# Fitting a nanobody to glutaredoxin-2

How does a binder grip a surface where nonpolar side chains lie among flexible lysines and acidic groups? Burying hydrocarbon is favorable, but stripping water from a charge is costly. This is the problem posed by a largely helical site on glutaredoxin-2, mitochondrial-like isoform X1, from Styela clava.

Target sequence, possibly one domain of the protein: MDTVLMDSGLGFSIKMDKIEQFVNKEIKDNPVVVFSKSWCGYSGMAKTAFKDIGVKPKVIELDKIDDGAKIQQYLAKITGGNTVPRVFVHGKFIGGGSETRSMAKSGKLLELINKGA

Starting nanobody: QVQLVESGGGLVQAGGSLRLACIASGRTSGIKAMAWFRQAPGKEREFVAAINLKSGTTYYGESVKGRFTISRDNAKNTVYLQMNRLKPEDTAVYFCAAIRYPDDDPDVGGVKFFWGQGTQVTVSS

The two are predicted to dock like this:
């Protein structure tokens, strides 16, 4: 039973708690967060969309940190997708690179950033 | 310190046109984009249009697309909003915004909005 594993696996629970705390804190503390891989074209698309409207995202390059795979696993749980980028504005998941670019073109991205959380 | 001064508002009949201007002065370095927002009484501030000052790329809210045109004159630190085929629903205070990266601290993410005082646009039937 999965609950028994979670109850008896204190080491695993503590380590995943640290991953979740990190992600949730970054999303809470930064107006814009892009979870990215440095080689990913769609991640670049999201970064460019923000740059073009004068917004500097907090970028977390999952391929350059030790816990990147675990962070991506947690992001898949909370966003429903295992791809990069995962883009958050004022704590809300808004999509990947294509969705971010579309929102920028329509002005909805700036509107969302201006409104705050 | 960035200072934004809007001009060009006024009363116009439906179907008419107005041209707003926003002049930026003071510390304008680092401004990446400028935008127009509007606010009608009892409503939230709504995005109208934006322009990237370097590339000239423009962005429009759905309610104004095809009727409004944003443009820039970088030599004058000025952006314009040409408003055509105005409707009573366009009645609002129009605010200019400058969008600037946070201070020169490297790797600090964020955004900083600077606002003008606004100019009233009233569209009568």
């Amino acid at each position: 039973m999965d609950t028994v594993l979670m109850d008896s696996g204190l080491g695993f629970s503590i380590k995943m708690d640290k991953i979740e705390q990190f992600v949730n804190k970054e999303i809470k503390d930064n107006p814009v967060v892009v979870f990215s891989k440095s080689w990913c074209g769609y991640s670049g698309m999201a970064k460019t969309a923000f740059k073009d409207i004068g917004v500097k995202p907090k970028v977390i390059e999952l391929d350059k940190i030790d816990d990147g795979a675990k962070i991506q696993q947690y992001l898949a749980k909370i966003t429903g997708g295992n791809t990069v980028p995962r883009v958050f504005v004022h704590g809300k998941f808004i999509g990947g690179g294509s969705e971010t670019r579309s929102m920028a073109k329509s002005g909805k991205l700036l509107e969302l950033i201006n409104k705050g959380a | 310190q960035v200072q934004l001064v809007e001009s060009g508002g006024g009363l116009v009949q439906a179907g008419g046109s107005l041209r707003l201007a926003c002049i930026a002065s003071g510390r304008t370095s680092g401004i990446k984009a400028m935008a127009w927002f509007r606010q009608a009484p009892g409503k939230e501030r709504e995005f109208v249009a934006a322009i990237n000052l370097k590339s000239g790329t423009t962005y429009y809210g759905e309610s104004v697309k095809g009727r409004f045109t944003i443009s820039r004159d970088n030599a004058k630190n000025t952006v314009y909003l040409q408003m055509n085929r105005l409707k009573p629903e366009d009645t609002a205070v129009y605010f200019c915004a400058a969008i600037r990266y946070p201070d020169d601290d490297p790797d600090v993410g964020g955004v900083k909005f600077f606002w003008g005082q606004g100019t009233q646009v009233t569209v009568s039937s």

Nothing here is measured: structures and binding effects alike are computational predictions. Numbering runs sequentially along each chain, not by an antibody scheme. Each change is made to the baseline, the best nanobody so far.

## 1. F113L

Problem: The binder's Phe113, in CDR3, rests against target Leu110, Ile113 and Asn114. Does F113L make a better or a worse binder?

Solution: A far worse one, by prediction. No reliable pose emerges, suggesting that leucine cannot replace the broad ring on this helix.

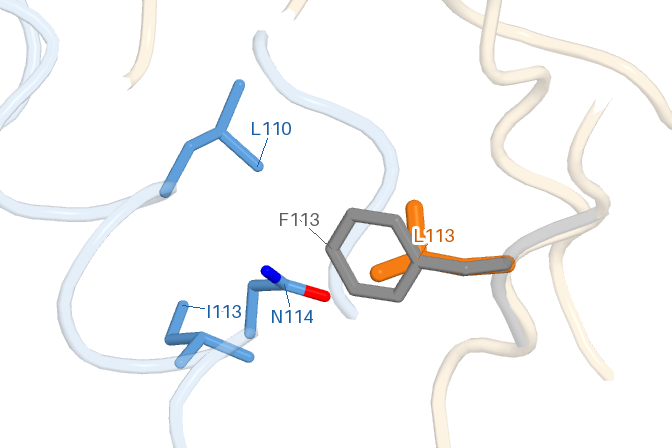
F113L overlaid on the baseline pose, with the old side chain gray, the new one orange, and target Leu110, Ile113 and Asn114 blue. Only one of the repeated predictions is pictured each time, with dashes for its possible hydrogen bonds; only those that persist from model to model count as bonds in the text.

## 2. F113Q

Problem: Would F113Q, replacing the same ring on that target helix, raise or lower binding?

Solution: Lower it sharply, the prediction says. The binder cannot be placed with confidence, probably because a polar amide covers nonpolar side chains poorly.

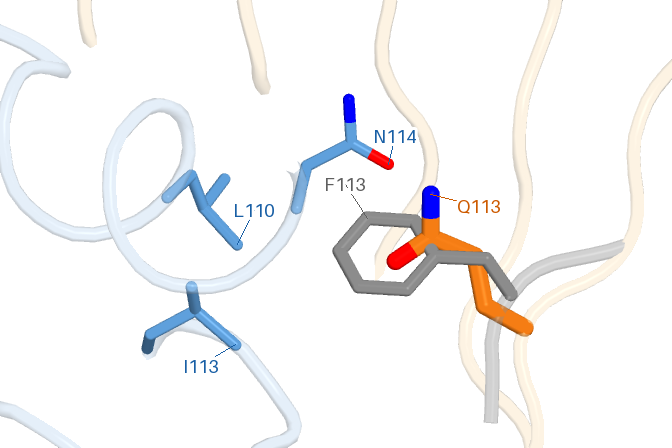
F113Q overlaid on the baseline pose, beside target Leu110, Ile113 and Asn114.

## 3. Y101H

Problem: Tyr101 in CDR3 lies along target Gly54, Val55 and Lys56. Gain, loss or no change from Y101H?

Solution: Essentially no predicted change, so tyrosine stays. Histidine touches only Lys56, which suggests the other contacts add little.

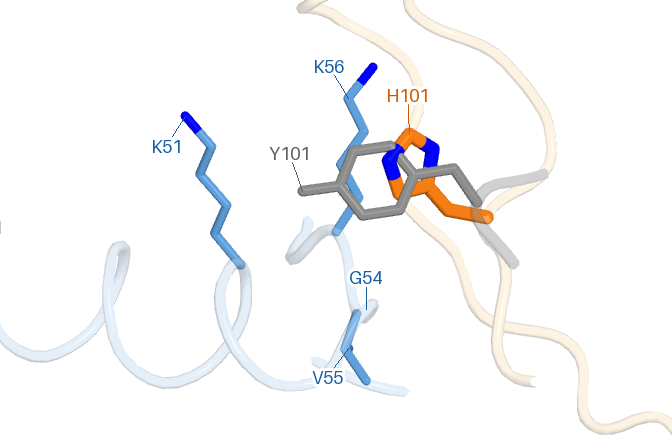
Y101H with target Lys51, Gly54, Val55 and Lys56.

## 4. A33L

Problem: Ala33 in CDR1 touches target Ile53. Is the binder better or worse with A33L?

Solution: Better, as computed, and A33L joins the baseline. Leucine reaches target Leu110 as well as Ile53, and binder Val111 now meets target Ile113. The larger side chain plausibly fills spare nonpolar space.

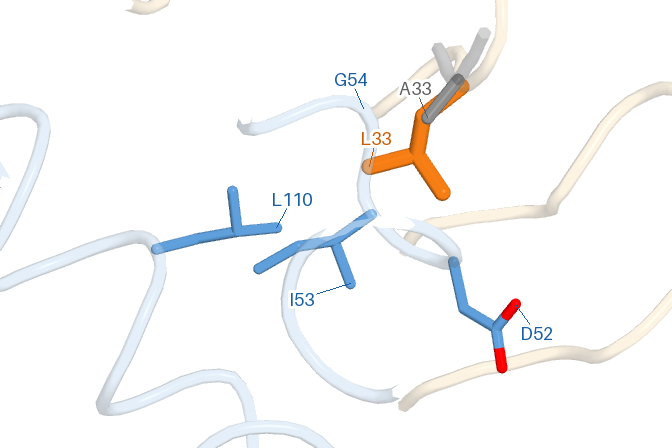
A33L with target Asp52, Ile53, Gly54 and Leu110.

## 5. D103S

Problem: Asp103 in CDR3 has no lasting target contact. Should D103S raise or lower binding?

Solution: Neither; predicted binding is comparable and the baseline stands. Serine grazes target Lys56, while binder Pro102 loses its contact with that lysine. The position seems peripheral.

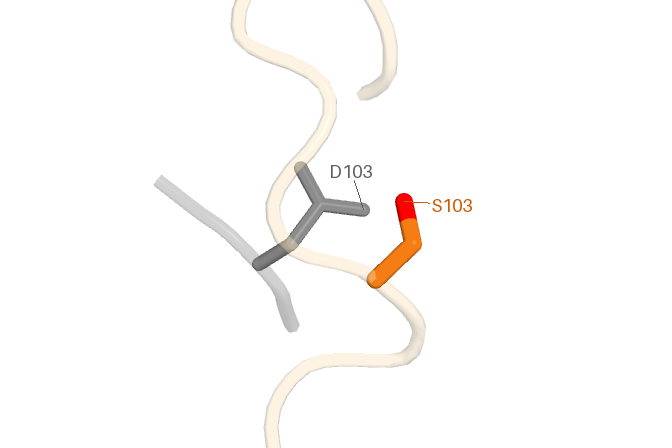
D103S, with the old binder overlaid on the new pose and no target residue near enough to draw.

## 6. Y59L

Problem: Tyr59 in CDR2 sits against target Ile53, Ala104 and Lys105. Gain, loss or no change from Y59L?

Solution: A large predicted loss, with no dependable pose. Branched leucine probably cannot span these residues as a flat ring does.

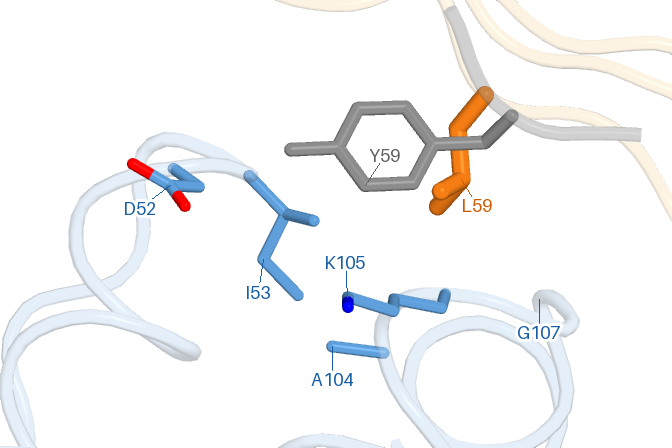
Y59L with target Asp52, Ile53, Ala104, Lys105 and Gly107.

## 7. Y59Q

Problem: Y59Q replaces the same tyrosine, between target Ile53, Ala104 and Lys105, with an amide side chain. A better or a worse binder?

Solution: Far worse, by prediction. The pose is uncertain, and hydrogen-bonding ability appears to be no substitute for the ring.

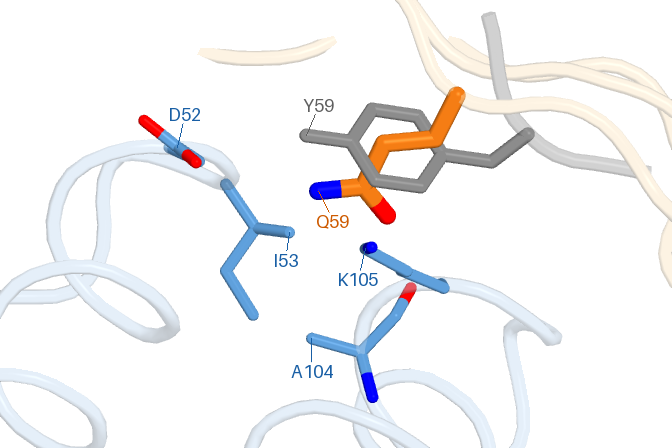
Y59Q with target Asp52, Ile53, Ala104 and Lys105.

## 8. F113L

Problem: With Leu33 in the binder, its Phe113 still covers target Leu110, Ile113 and Asn114. Would F113L raise or lower binding here?

Solution: Lower it greatly, as modelled. The binder adopts a different pose, its Leu113 just brushing target Leu5 and Leu10. The ring seems necessary to hold the original site.

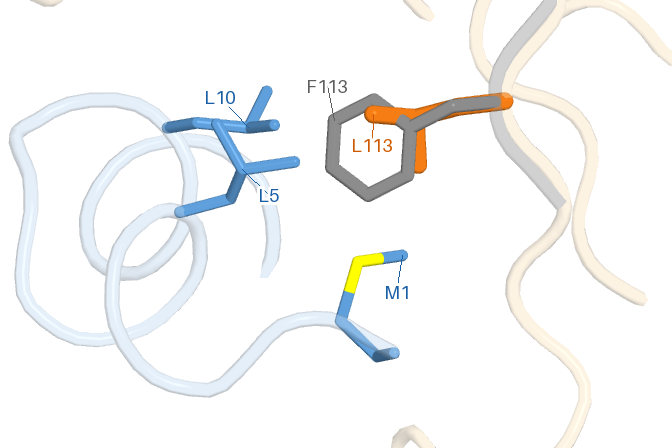
F113L near target Met1, Leu5 and Leu10, with the old binder overlaid on the new pose.

## 9. V108P

Problem: Val108 in CDR3 lightly touches target Lys56. Gain, loss or no change from V108P?

Solution: A predicted loss. Proline meets target Lys58, but the backbone hydrogen bond between binder Gly110 and target Lys56 disappears. Binder Phe47 also leaves target Ser106, and binder Ile99 leaves target Leu110. Proline may bend the loop out of register.

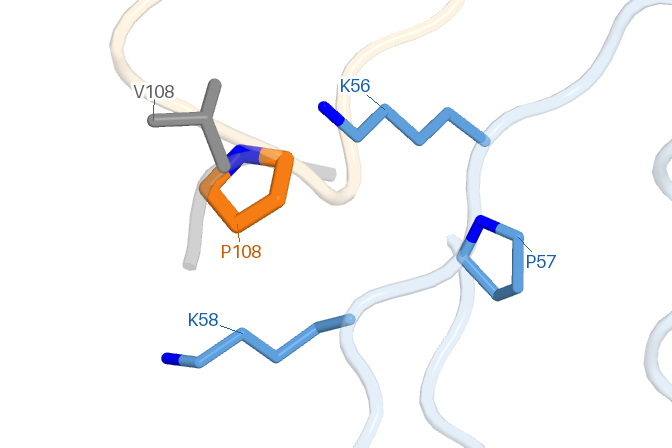
V108P with target Lys56, Pro57 and Lys58.

## 10. P102K

Problem: Pro102 in CDR3 leans on target Lys56. Does P102K give a better or a worse binder?

Solution: A worse one, as computed. The new lysine finds no stable partner. Design 5 sheds the same contact harmlessly, so a looser loop or repulsion from Lys56 is the likelier cause.

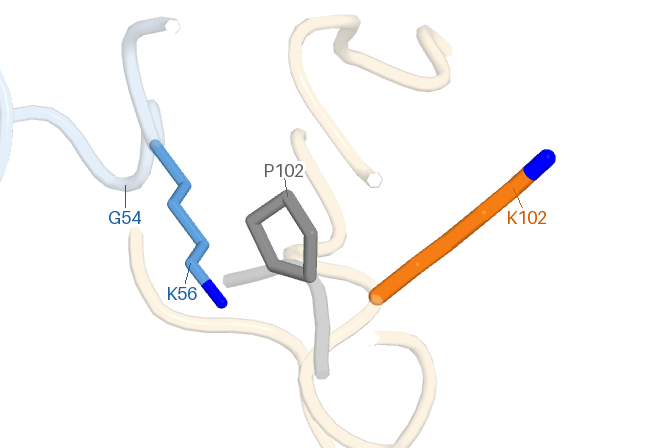
P102K with target Gly54 and Lys56.

## 11. I99F

Problem: Ile99 in CDR3 contacts target Gly54 and Leu110. Would I99F raise or lower binding?

Solution: It is expected to lower it steeply. No convincing pose is found, perhaps because the ring is too bulky for this space.

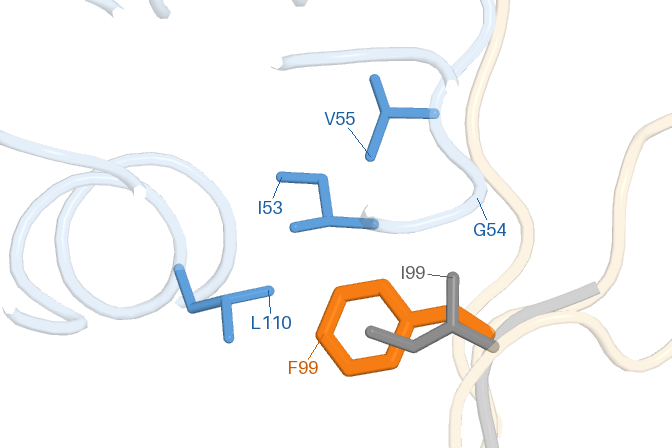
I99F with target Ile53, Gly54, Val55 and Leu110.

## 12. G109P

Problem: Gly109 in CDR3 skims target Lys56, Pro57 and Lys58. Gain, loss or no change from G109P?

Solution: A predicted gain, and G109P is carried forward. Proline nestles against both lysines and may stiffen the loop in a suitable shape. That apparently outweighs the contacts lost by binder Ile99, Pro102 and Val111, with target Leu110, Lys56 and Ile113 respectively.

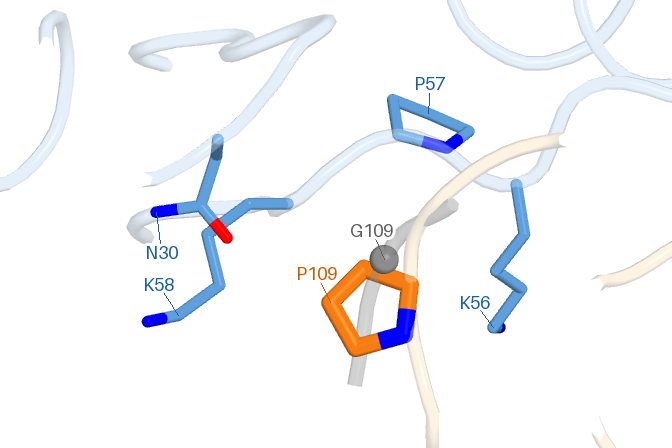
G109P with target Asn30, Lys56, Pro57 and Lys58.

## 13. A50D

Problem: Ala50 in CDR2 just reaches target Leu110. Is the binder better or worse with A50D?

Solution: Far worse in the prediction, with no trustworthy pose. Burying a charge beside leucine is the likely cost.

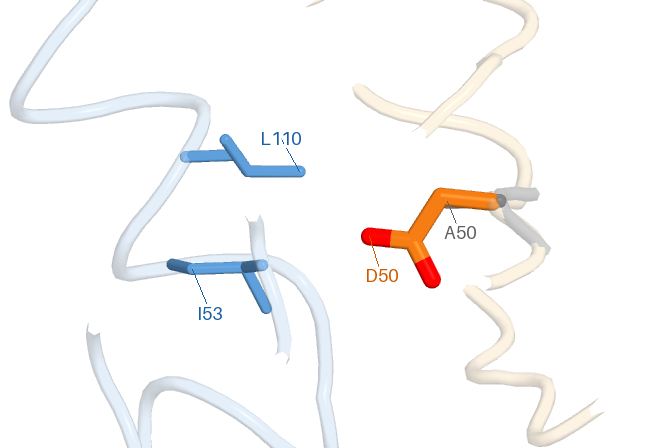
A50D overlaid on the baseline pose, beside target Ile53 and Leu110.

## 14. V111I

Problem: Val111 in CDR3 presses on target Val55. Should V111I raise or lower binding?

Solution: Predicted binding falls sharply. Isoleucine keeps Val55 and adds target Ile113, but binder Phe113 loses target Leu110. One extra carbon may be enough to displace that important ring.

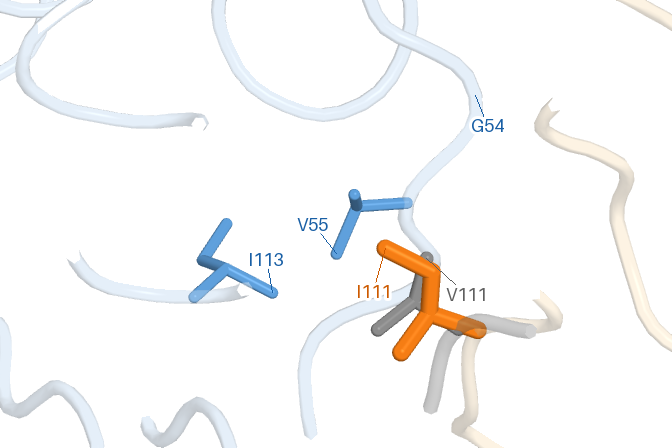
V111I with target Gly54, Val55 and Ile113.

## 15. L33F

Problem: Leu33 in CDR1 bridges target Ile53 and Leu110. Gain, loss or no change from L33F?

Solution: A large computed loss, and the pose is unresolved. The space that accepts leucine probably cannot take a rigid ring.

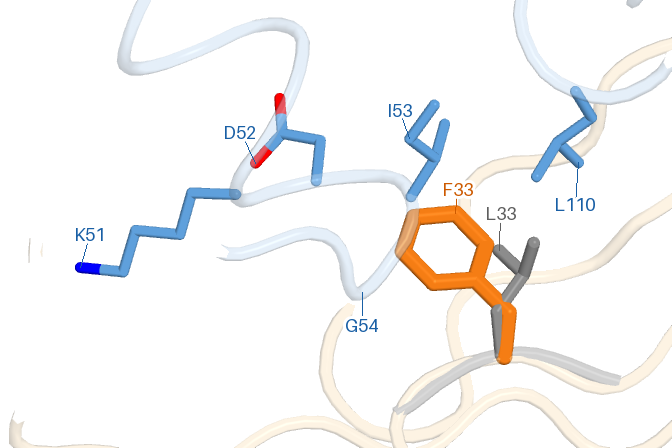
L33F overlaid on the baseline pose, beside target Lys51, Asp52, Ile53, Gly54 and Leu110.

## 16. N52R

Problem: Asn52 in CDR2 hydrogen-bonds to the backbone of target Asp52. Does N52R make a better or a worse binder?

Solution: A far worse one is predicted, with no reliable placement. Arginine is probably too long to reproduce that bond, despite the nearby acid.

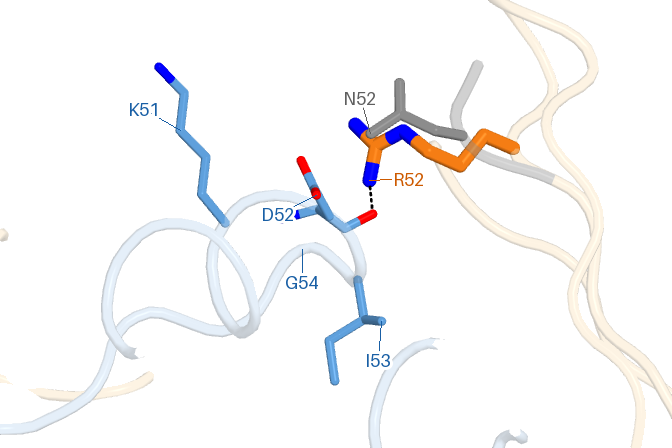
N52R with target Lys51, Asp52, Ile53 and Gly54.

## 17. I31T

Problem: Ile31 in CDR1 makes no persistent target contact. Would I31T raise or lower binding?

Solution: Raise it, by prediction, and I31T enters the baseline. Threonine also stays clear of the target, and binder Leu33 loses target Leu110. The contacts do not explain this gain.

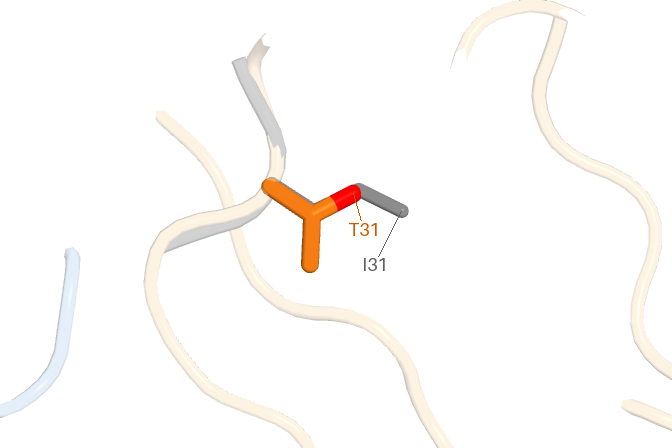
I31T, with no target residue near enough to draw.

## 18. Y59F

Problem: Binder Tyr59 still meets target Ile53, Ala104 and Lys105. Gain, loss or no change from Y59F?

Solution: No appreciable predicted change, so tyrosine stays. Phenylalanine contacts target Asp52, Ile53 and Lys105. Taken with designs 6 and 7, this suggests that the ring matters and the hydroxyl is dispensable.

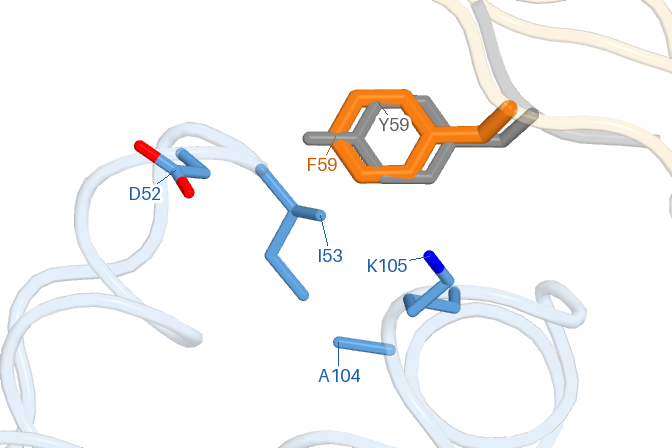
Y59F with target Asp52, Ile53, Ala104 and Lys105.

## What this target wants

The best is design 17, which combines I31T, A33L and G109P. It is predicted to bind far better than the start, with a confidently modelled interface.

Final nanobody: QVQLVESGGGLVQAGGSLRLACIASGRTSGTKLMAWFRQAPGKEREFVAAINLKSGTTYYGESVKGRFTISRDNAKNTVYLQMNRLKPEDTAVYFCAAIRYPDDDPDVPGVKFFWGQGTQVTVSS

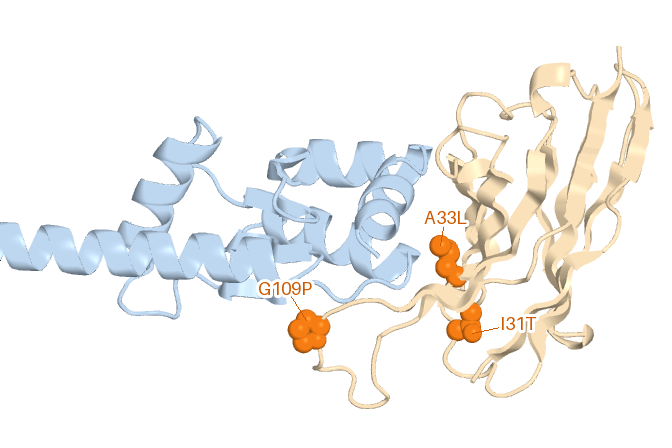
The final complex, with the target pale blue, the binder pale orange and the changed side chains as orange spheres.

The predictions favor aromatic rings at two binder positions: phenylalanine at 113, against target Leu110, Ile113 and Asn114, and tyrosine or phenylalanine at 59, against target Ile53 and Lys105. Nearby, they favor closely sized aliphatic side chains on the binder: Leu33, Ala50, Ile99 and Val111.

They also favor keeping binder Asn52 and Gly110, which hydrogen-bond to the target backbone, along with prolines at 102 and 109 and, for unclear reasons, threonine at 31. In the framework, Phe47 covers target Leu110 and Glu111, and Glu44 forms a salt bridge with target Lys115, though no design tests either.

On the binder, the predictions argue against losing either ring, adding bulk beyond the final residues at 33, 52, 99 or 111, and placing aspartate at 50, lysine at 102 or proline at 108.